# Mutations at the interface of an antibody Fv and a DUF4189 protein

An isoleucine in a loop of the target, the DUF4189 domain-containing protein from Mycobacterium branderi, formed the hydrophobic centre of the site engaged by a designed antibody Fv. All structures were computed, and each mutation's effect was inferred from those predictions rather than measured.

Target sequence: MVVAKAVAVGPVAHADGTYGAIYARPGGPNWAISLGQPTPAKAEDRAMVSCNHIACDKKLAFTDCGALAQRGFDYYAASGPTQPAAESAALAGLPDSSIATSGCNGSSPREENFRS

Starting Fv: VH: DVQLQESGPSLVKPSQTLSLTCSVTGDSITSDYWSWIRKFPGNRLEYMGYVNYRGGTNYNPSLKSRISITRDTSKNQYYLDLNSVTTEDTATYYCANIKGYYWGQGTLVTVSA VL: DIVLTQSPATLSVTPGNSVSLSCRASQSIYRTVHWYQQKSHESPRLLIKAATTRMSGIPSRFSGSGSGTDFTLSINSVETEDFGMYFCQQYDDNSLTFGGGTKLEIK

Structure prediction before any mutation:
């Protein structure tokens, strides 16, 4: 698109897609990832809300890519410059785990959680 | 290095309101859930309630008619008000984050005529 | 509310012996249980989070186990500094209930 022209008067809060966060519930099934948010606070808010449990804990705040490894109800999150790098780091931090979710910032806001 | 500190009166008369302050340093109170817990003379712990990062609250049903938890983000403090106290409210009162990682030192409040 | 029942209420032990403290939930709560230690005149100290995860700085003689409704805190070779109260707390729902506690005392 566009469009340099006809720039709207006043600031428009565009998602620059830089900030992500991962939350998970220690000892329970809940987790969420938020990606592409305009601020760290927004990324954390969206991930906490999407995790949908009072006991959800911040596992990671990240600007590039992030991944969440899961083994039962144990969780470990890691970041990396690419999605494969983040996934490898997360798996290394939790032996015998699998990737529950991962993703990279740099696009429009999105989120995913344990129910999806 | 998050630190919590309770302050308020150590003696309150029956039927009055018990009011306590928790001062938080080392983190913003908008970044966590913050709770009040009390320990009765019989070593029983009771969760009282919390305020979340958006200012929403949740209260122990046994206290719901008498309790109010509020916060002041500019002072990085949150508060407990417990109305209509009786001698059964005598306890050590703690502030803590909901995850239990950080606790204040506790303050003994005695309710006595 | 989710009720946590701790047993025994009091446990007398000679230092060097090992003990197990029980916490039972009135419904399944996965592993959403914390264990706290509280010594006289101190605030509670989180020992074990999520039933099994020992907090940083907690001696390896402490361990937690269990899932569902039955949870155990084990102390291998009790030391004199371990005497005091032990509480479990559920965080499965927002009632955040504590167990009644187990007092660990010298025999």
């Amino acid at each position: 698109m566009v469009v340099a022209k006809a720039v709207a008067v006043g600031p428009v809060a565009h998602a620059d897609g830089t900030y992500g966060a991962i939350y998970a519930r220690p000892g329970g099934p809940n987790w969420a990832i938020s990606l592409g948010q305009p601020t760290p606070a927004k990324a954390e808010d969206r991930a906490m809300v999407s995790c949908n449990h009072i006991a959800c804990d911040k596992k990671l705040a990240f600007t590039d890519c992030g991944a969440l490894a899961q083994r039962g109800f144990d969780y470990y999150a890691a970041s990396g410059p690419t999605q494969p790098a983040a996934e490898s780091a997360a798996l290394a931090g939790l032996p015998d785990s699998s990737i529950a979710t991962s993703g990279c910032n740099g696009s429009s806001p999105r989120e995913e959680n344990f129910r999806s | 290095d998050v630190q919590l500190q309770e302050s308020g009166p150590s003696l309150v008369k029956p039927s009055q309101t018990l009011s306590l302050t928790c001062s938080v340093t080392g983190d913003s109170i908008t970044s966590d859930y913050w709770s009040w817990i009390r320990k009765f003379p019989g070593n029983r712990l009771e969760y009282m309630g919390y305020v979340n990062y958006r200012g929403g609250t949740n209260y122990n049903p046994s206290l719901k008619s008498r309790i109010s938890i509020t916060r002041d983000t500019s002072k990085n403090q949150y508060y407990l008000d417990l109305n209509s106290v009786t001698t059964e409210d005598t306890a050590t009162y703690y502030c803590a984050n909901i995850k239990g990682y950080y606790w204040g030192q506790g303050t003994l409040v005695t309710v006595s005529a | 509310d989710i009720v946590l029942t701790q047993s025994p209420a009091t446990l007398s032990v000679t230092p060097g012996n090992s003990v197990s403290l029980s916490c039972r939930a009135s419904q399944s709560i996965y592993r959403t249980v914390h264990w706290y230690q509280q010594k006289s005149h101190e605030s509670p100290r989180l020992l074990i989070k999520a039933a099994t995860t020992r907090m940083s700085g907690i001696p390896s003689r402490f361990s937690g186990s269990g899932s569902g409704t039955d949870f155990t805190l084990s102390i291998n070779s009790v030391e004199t500094e371990d005497f005091g109260m032990y509480f479990c707390q559920q965080y499965d729902d927002n009632s955040l209930t504590f167990g009644g506690g187990t007092k660990l005392e010298i025999k």

Residues were numbered sequentially along each chain, not by an antibody scheme. In the starting model, target I54 was enclosed by heavy-chain Y33, Y50 and I98 and light-chain L96. The heavy chain also reached target D45 and M48 on a helix and D57 on a strand. The light chain covered target R25 through P29 and extended to target F73 and D74.

## Step 1: heavy-chain Y101K + light-chain T32Y

Consider heavy-chain Y101K + light-chain T32Y, which weakened predicted binding relative to the starting design. Heavy-chain Y101 in CDR-H3 had hydrogen-bonded to target D57, and light-chain T32 in CDR-L1 had rested against target R25. The variant could not be placed reliably, so its contacts offered no explanation, and both mutations were dropped.

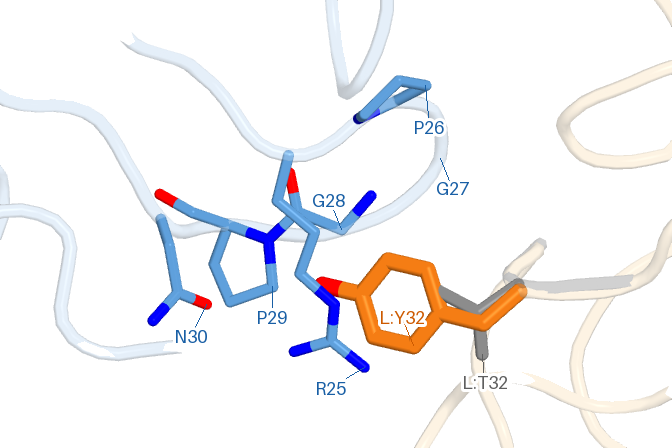
Light-chain T32Y overlaid on the earlier pose, with the old side chain gray, the new one orange and target R25 through N30 blue. Here and below, any dashes link polar atoms that lie close in one sampled model; the description keeps to bonds found in a majority of the models.

## Step 2: light-chain A50S

With light-chain A50S, predicted binding went down. The alanine, in CDR-L2, had lain against target P26. No dependable arrangement emerged for the variant, but a hydroxyl may have been a poor partner for the nonpolar proline ring. The starting design remained the running best.

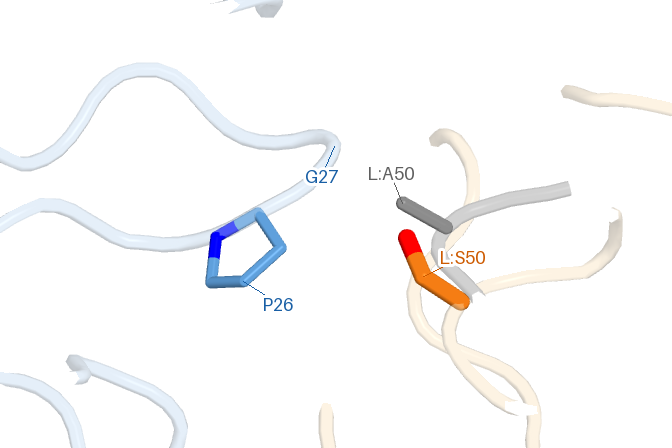
Light-chain A50S beside target P26 and G27.

## Step 3: light-chain Y30L + Y91L

As for light-chain Y30L + Y91L, the Fv was predicted to bind far better. In CDR-L1, L30 kept the tyrosine's packing against target P29 and F73. In CDR-L3, L91 still met target A55 but gave up a hydrogen bond to the target P26 backbone. Elsewhere, heavy-chain Y53 and Y101 gained packing against target V49 and D57, respectively, while heavy-chain R54 approached the like-charged target R46. Light-chain R31 lost contact with target F73, and light-chain T32 stopped packing against target R25.

The smaller leucines may have let the Fv seat more favorably, although neither was tested alone. This variant became the running best.

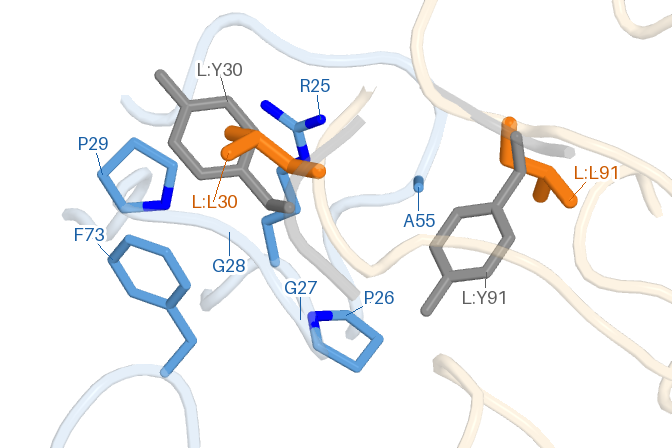
Light-chain Y30L + Y91L among target R25 through P29, A55 and F73.

## Step 4: heavy-chain Y53R

After heavy-chain Y53R, affinity was expected to decrease. The CDR-H2 tyrosine had covered target M48 and V49, whereas arginine lay against target D45 and M48 and formed a salt bridge with D45. The ion pair apparently did not compensate for removing an aromatic ring from this partly hydrophobic helix face, and tyrosine was retained.

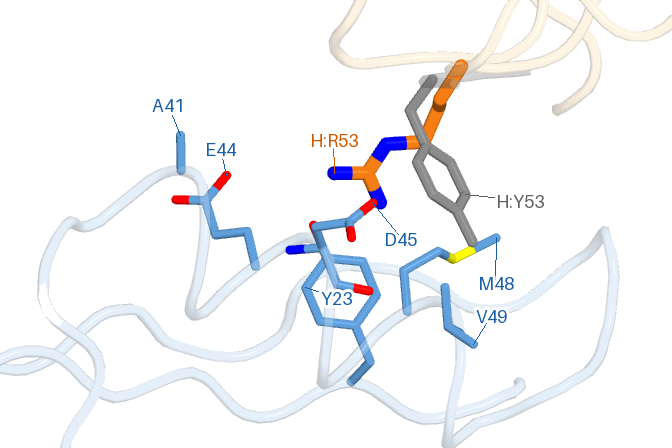
Heavy-chain Y53R near target E44, D45, M48 and V49.

## Step 5: heavy-chain R54H + light-chain L30F

Consider heavy-chain R54H + light-chain L30F, which left predicted binding about the same. In CDR-H2, histidine replaced the salt bridge to target D45 with a hydrogen bond and removed the like-charge approach to target R46, changes that may have cancelled. Light-chain F30 met target P29 and F73 as leucine had. Light-chain R31 regained a hydrogen bond to the target F73 backbone, while light-chain T32 lost its bond to the target P26 backbone. Neither mutation was kept.

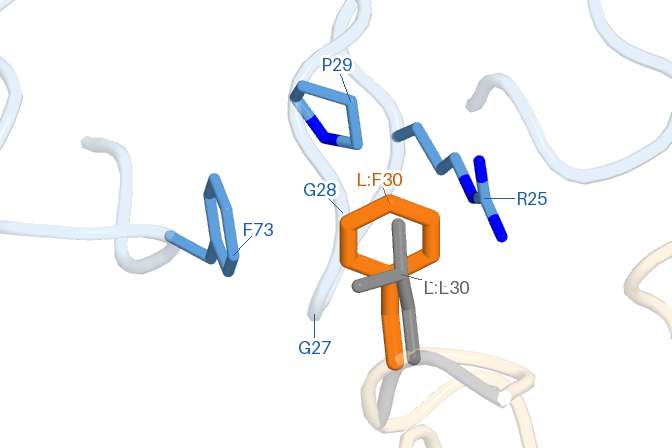
Light-chain L30F near target P29 and F73.

## Step 6: heavy-chain D32V + K99D

With heavy-chain D32V + K99D, predicted binding fell sharply. D32 in CDR-H1 had only grazed target M48, while K99 in CDR-H3 had lain against target D57. The variant's placement was uncertain. Repulsion between the new aspartate and target D57 was a plausible cause, though the valine could have contributed. Both were discarded.

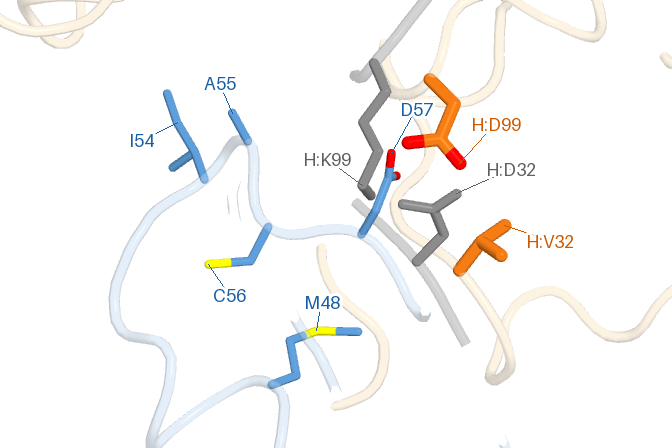
Heavy-chain D32V + K99D overlaid on the earlier pose, with target M48 and I54 through D57.

## Step 7: light-chain T32V + N94S

As for light-chain T32V + N94S, the modelled Fv ended up binding far worse. T32 had hydrogen-bonded to target R25 and the P26 backbone, whereas N94 in CDR-L3 had merely brushed target I54. Valine resembles threonine in shape but lacks its hydroxyl, which suggested a cost from lost polar contacts. No reliable complex was available to confirm this, and the pair was rejected.

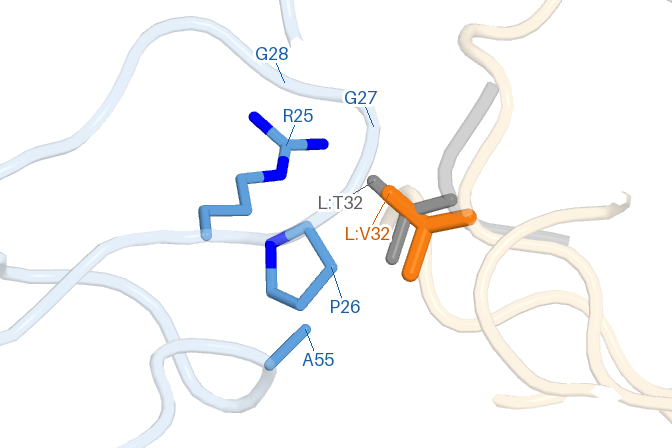
Light-chain T32V beside target R25, P26 and A55.

## Step 8: heavy-chain Y101E + light-chain L30I

After heavy-chain Y101E + light-chain L30I, affinity was expected to drop steeply. Heavy-chain Y101 had packed against and hydrogen-bonded to target D57, and light-chain L30 had contacted target P29 and F73. The new contacts could not be assigned. Glutamate may have repelled target D57, or the β-branched isoleucine may have fitted poorly. The running best stood.

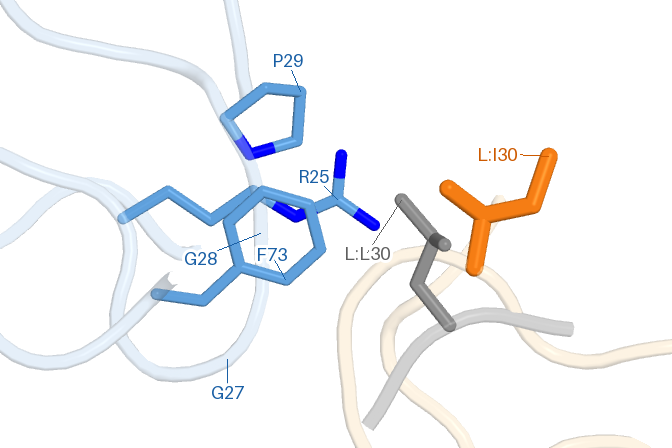
Light-chain L30I overlaid on the earlier pose, near target P29 and F73.

## Step 9: light-chain A50V + D93I

Consider light-chain A50V + D93I, which greatly worsened predicted binding. A50 had sat against target P26, and D93 in CDR-L3 had scarcely reached target I54. Valine may have crowded the proline, but the variant had no well-defined pose and the two effects were not separated. Neither mutation was carried forward.

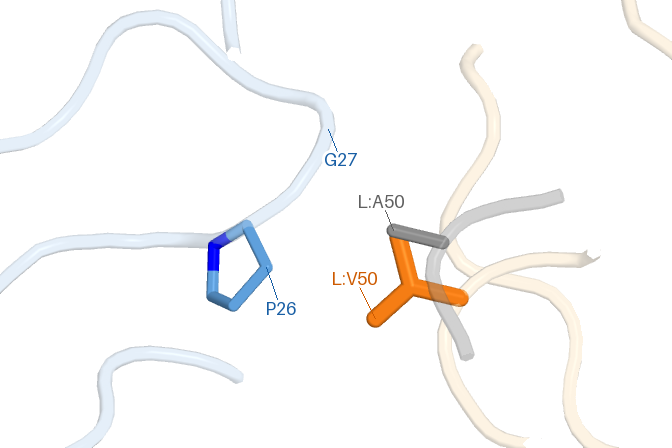
Light-chain A50V beside target P26 and G27.

## Step 10: light-chain R31Y

With light-chain R31Y, predicted binding went down severely. The CDR-L1 arginine had packed against target G27, shared a backbone hydrogen bond with it and formed a salt bridge with target D74. Although the tyrosine could not be located with confidence, it lacked the charge for that bridge, a likely source of the loss. Arginine was retained.

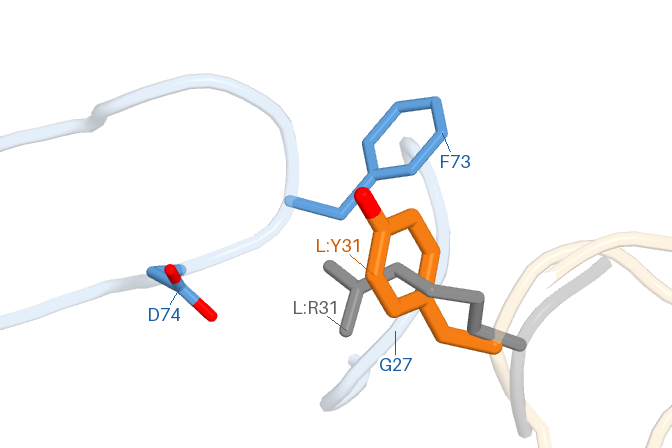
Light-chain R31Y with target G27, F73 and D74.

## Step 11: heavy-chain Y101E + light-chain A50G

As for heavy-chain Y101E + light-chain A50G, the Fv was computed to bind far worse. An acid again replaced the tyrosine bonded to target D57, while glycine removed the methyl group that had touched target P26. Either could have been responsible, and no trustworthy pose distinguished them. Both were dropped.

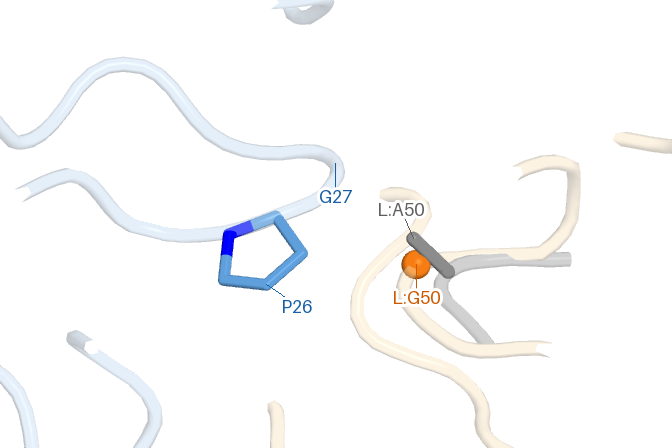
Light-chain A50G beside target P26 and G27.

## Step 12: heavy-chain Y53F + light-chain T32D

After heavy-chain Y53F + light-chain T32D, affinity was expected to increase. The heavy-chain ring kept its contact with target M48 and shifted from target V49 to E44 and D45. Light-chain D32 exchanged threonine's hydrogen bonds for a salt bridge with target R25 and packing against target A55. Light-chain R31 lost its backbone bond to target G27 but bonded to the target F73 backbone.

The new charge pair was a plausible benefit, though phenylalanine may have shared the credit. This variant became the running best.

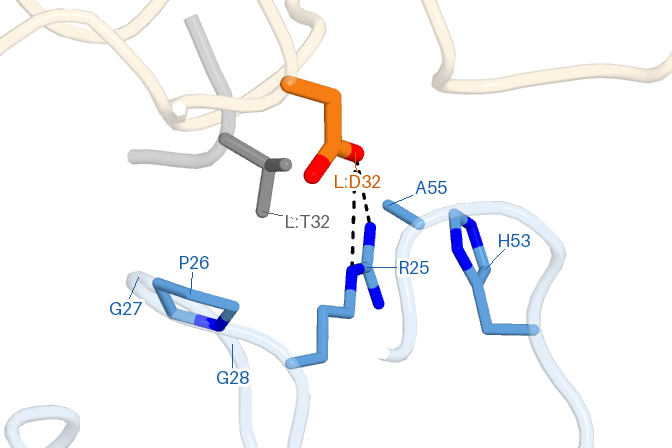
Light-chain T32D near target R25, P26, H53 and A55.

## Step 13: light-chain D32K + L91T

Consider light-chain D32K + L91T, which made predicted binding much weaker. Lysine reversed the charge that had paired with target R25, and threonine put a smaller, polar side chain where leucine had met target A55. Repulsion and lost packing were both plausible, but the variant's geometry remained unresolved. The running best was unchanged.

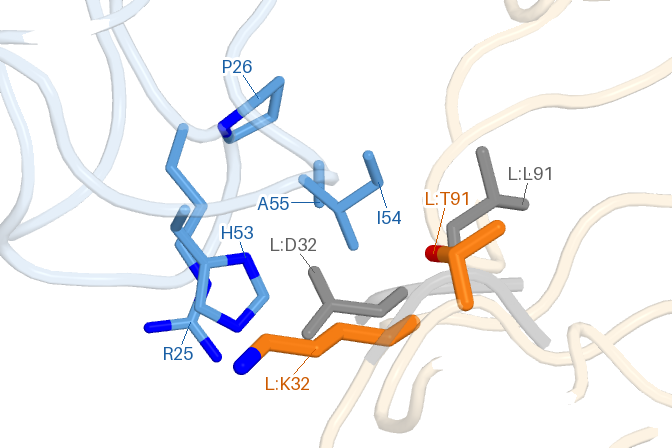
Light-chain D32K + L91T overlaid on the earlier pose, with target R25, P26 and H53 through A55.

## Step 14: light-chain D92N

With light-chain D92N, predicted binding went up. This CDR-L3 position kept its backbone hydrogen bond to target H53 but lost its salt bridge with target R25, so the contacts alone did not explain the gain. With light-chain D32 already paired to that arginine, a neighbouring acid may have cost more in repulsion or desolvation than it returned. The mutation joined the running best.

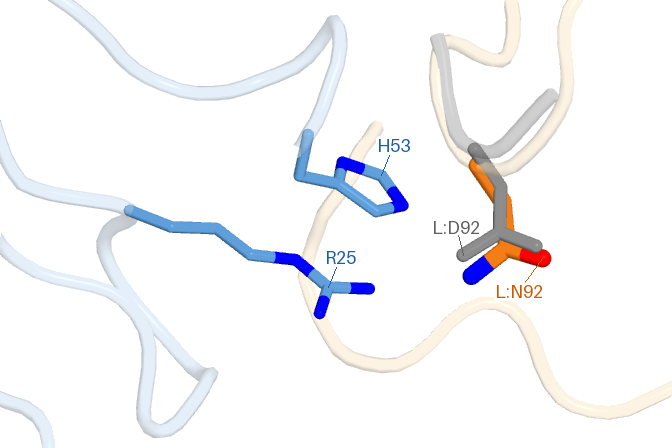
Light-chain D92N with target R25 and H53.

## Step 15: heavy-chain Y101R

As for heavy-chain Y101R, the modelled Fv bound about as well as before. Tyrosine's hydrogen bond to target D57 disappeared, and arginine found no lasting partner on the target despite its complementary charge. Light-chain framework residue K49 gained packing against target D57, perhaps compensating. Tyrosine was retained.

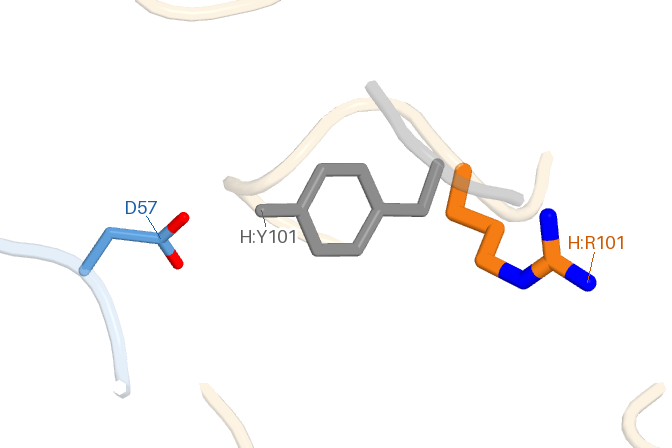
Heavy-chain Y101R with target D57.

## Heavy-chain Y53F + light-chain Y30L + T32D + Y91L + D92N

The design from step 14 was the best overall, with a confidently modelled interface and far better predicted binding than the start.

Final Fv: VH: DVQLQESGPSLVKPSQTLSLTCSVTGDSITSDYWSWIRKFPGNRLEYMGYVNFRGGTNYNPSLKSRISITRDTSKNQYYLDLNSVTTEDTATYYCANIKGYYWGQGTLVTVSA VL: DIVLTQSPATLSVTPGNSVSLSCRASQSILRDVHWYQQKSHESPRLLIKAATTRMSGIPSRFSGSGSGTDFTLSINSVETEDFGMYFCQQLNDNSLTFGGGTKLEIK

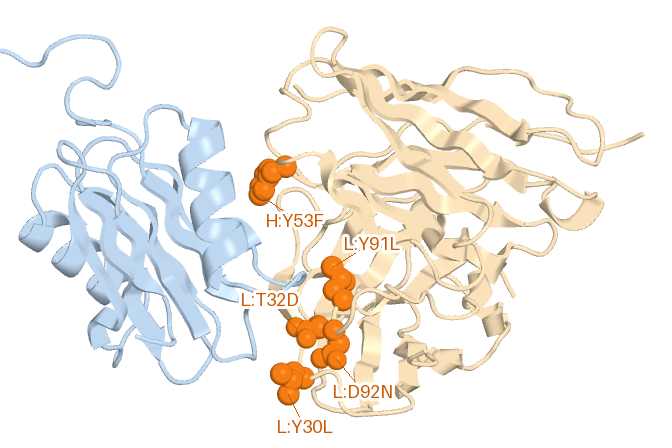
The final complex, with the target pale blue, the Fv pale orange and side chains differing from the start as orange spheres.

The predictions favored a hydrophobic enclosure for target I54 and M48, built from heavy-chain Y33, Y50 and I98, which were never varied, and an aromatic ring at heavy-chain position 53. In the light chain, they favored alanine at position 50 against target P26 and leucines at positions 30 and 91, introduced together, although L30 had no steady contact in the final model.

Around this core, the preferred design paired light-chain R31 with target D74, light-chain D32 with target R25, light-chain K49 with target D57 and heavy-chain R54 with target D45. Heavy-chain K99 bonded to the target backbone at I54 and C56, and neutral asparagine was preferred at light-chain position 92.

The predictions argued against replacing light-chain R31 or A50. From paired mutations only, they also disfavored acids at heavy-chain positions 99 and 101, near target D57, and valine, tyrosine or lysine at light-chain position 32. Salt bridges were not reliably beneficial: predicted binding fell when one was added at heavy-chain position 53 and rose when one was removed at light-chain position 92.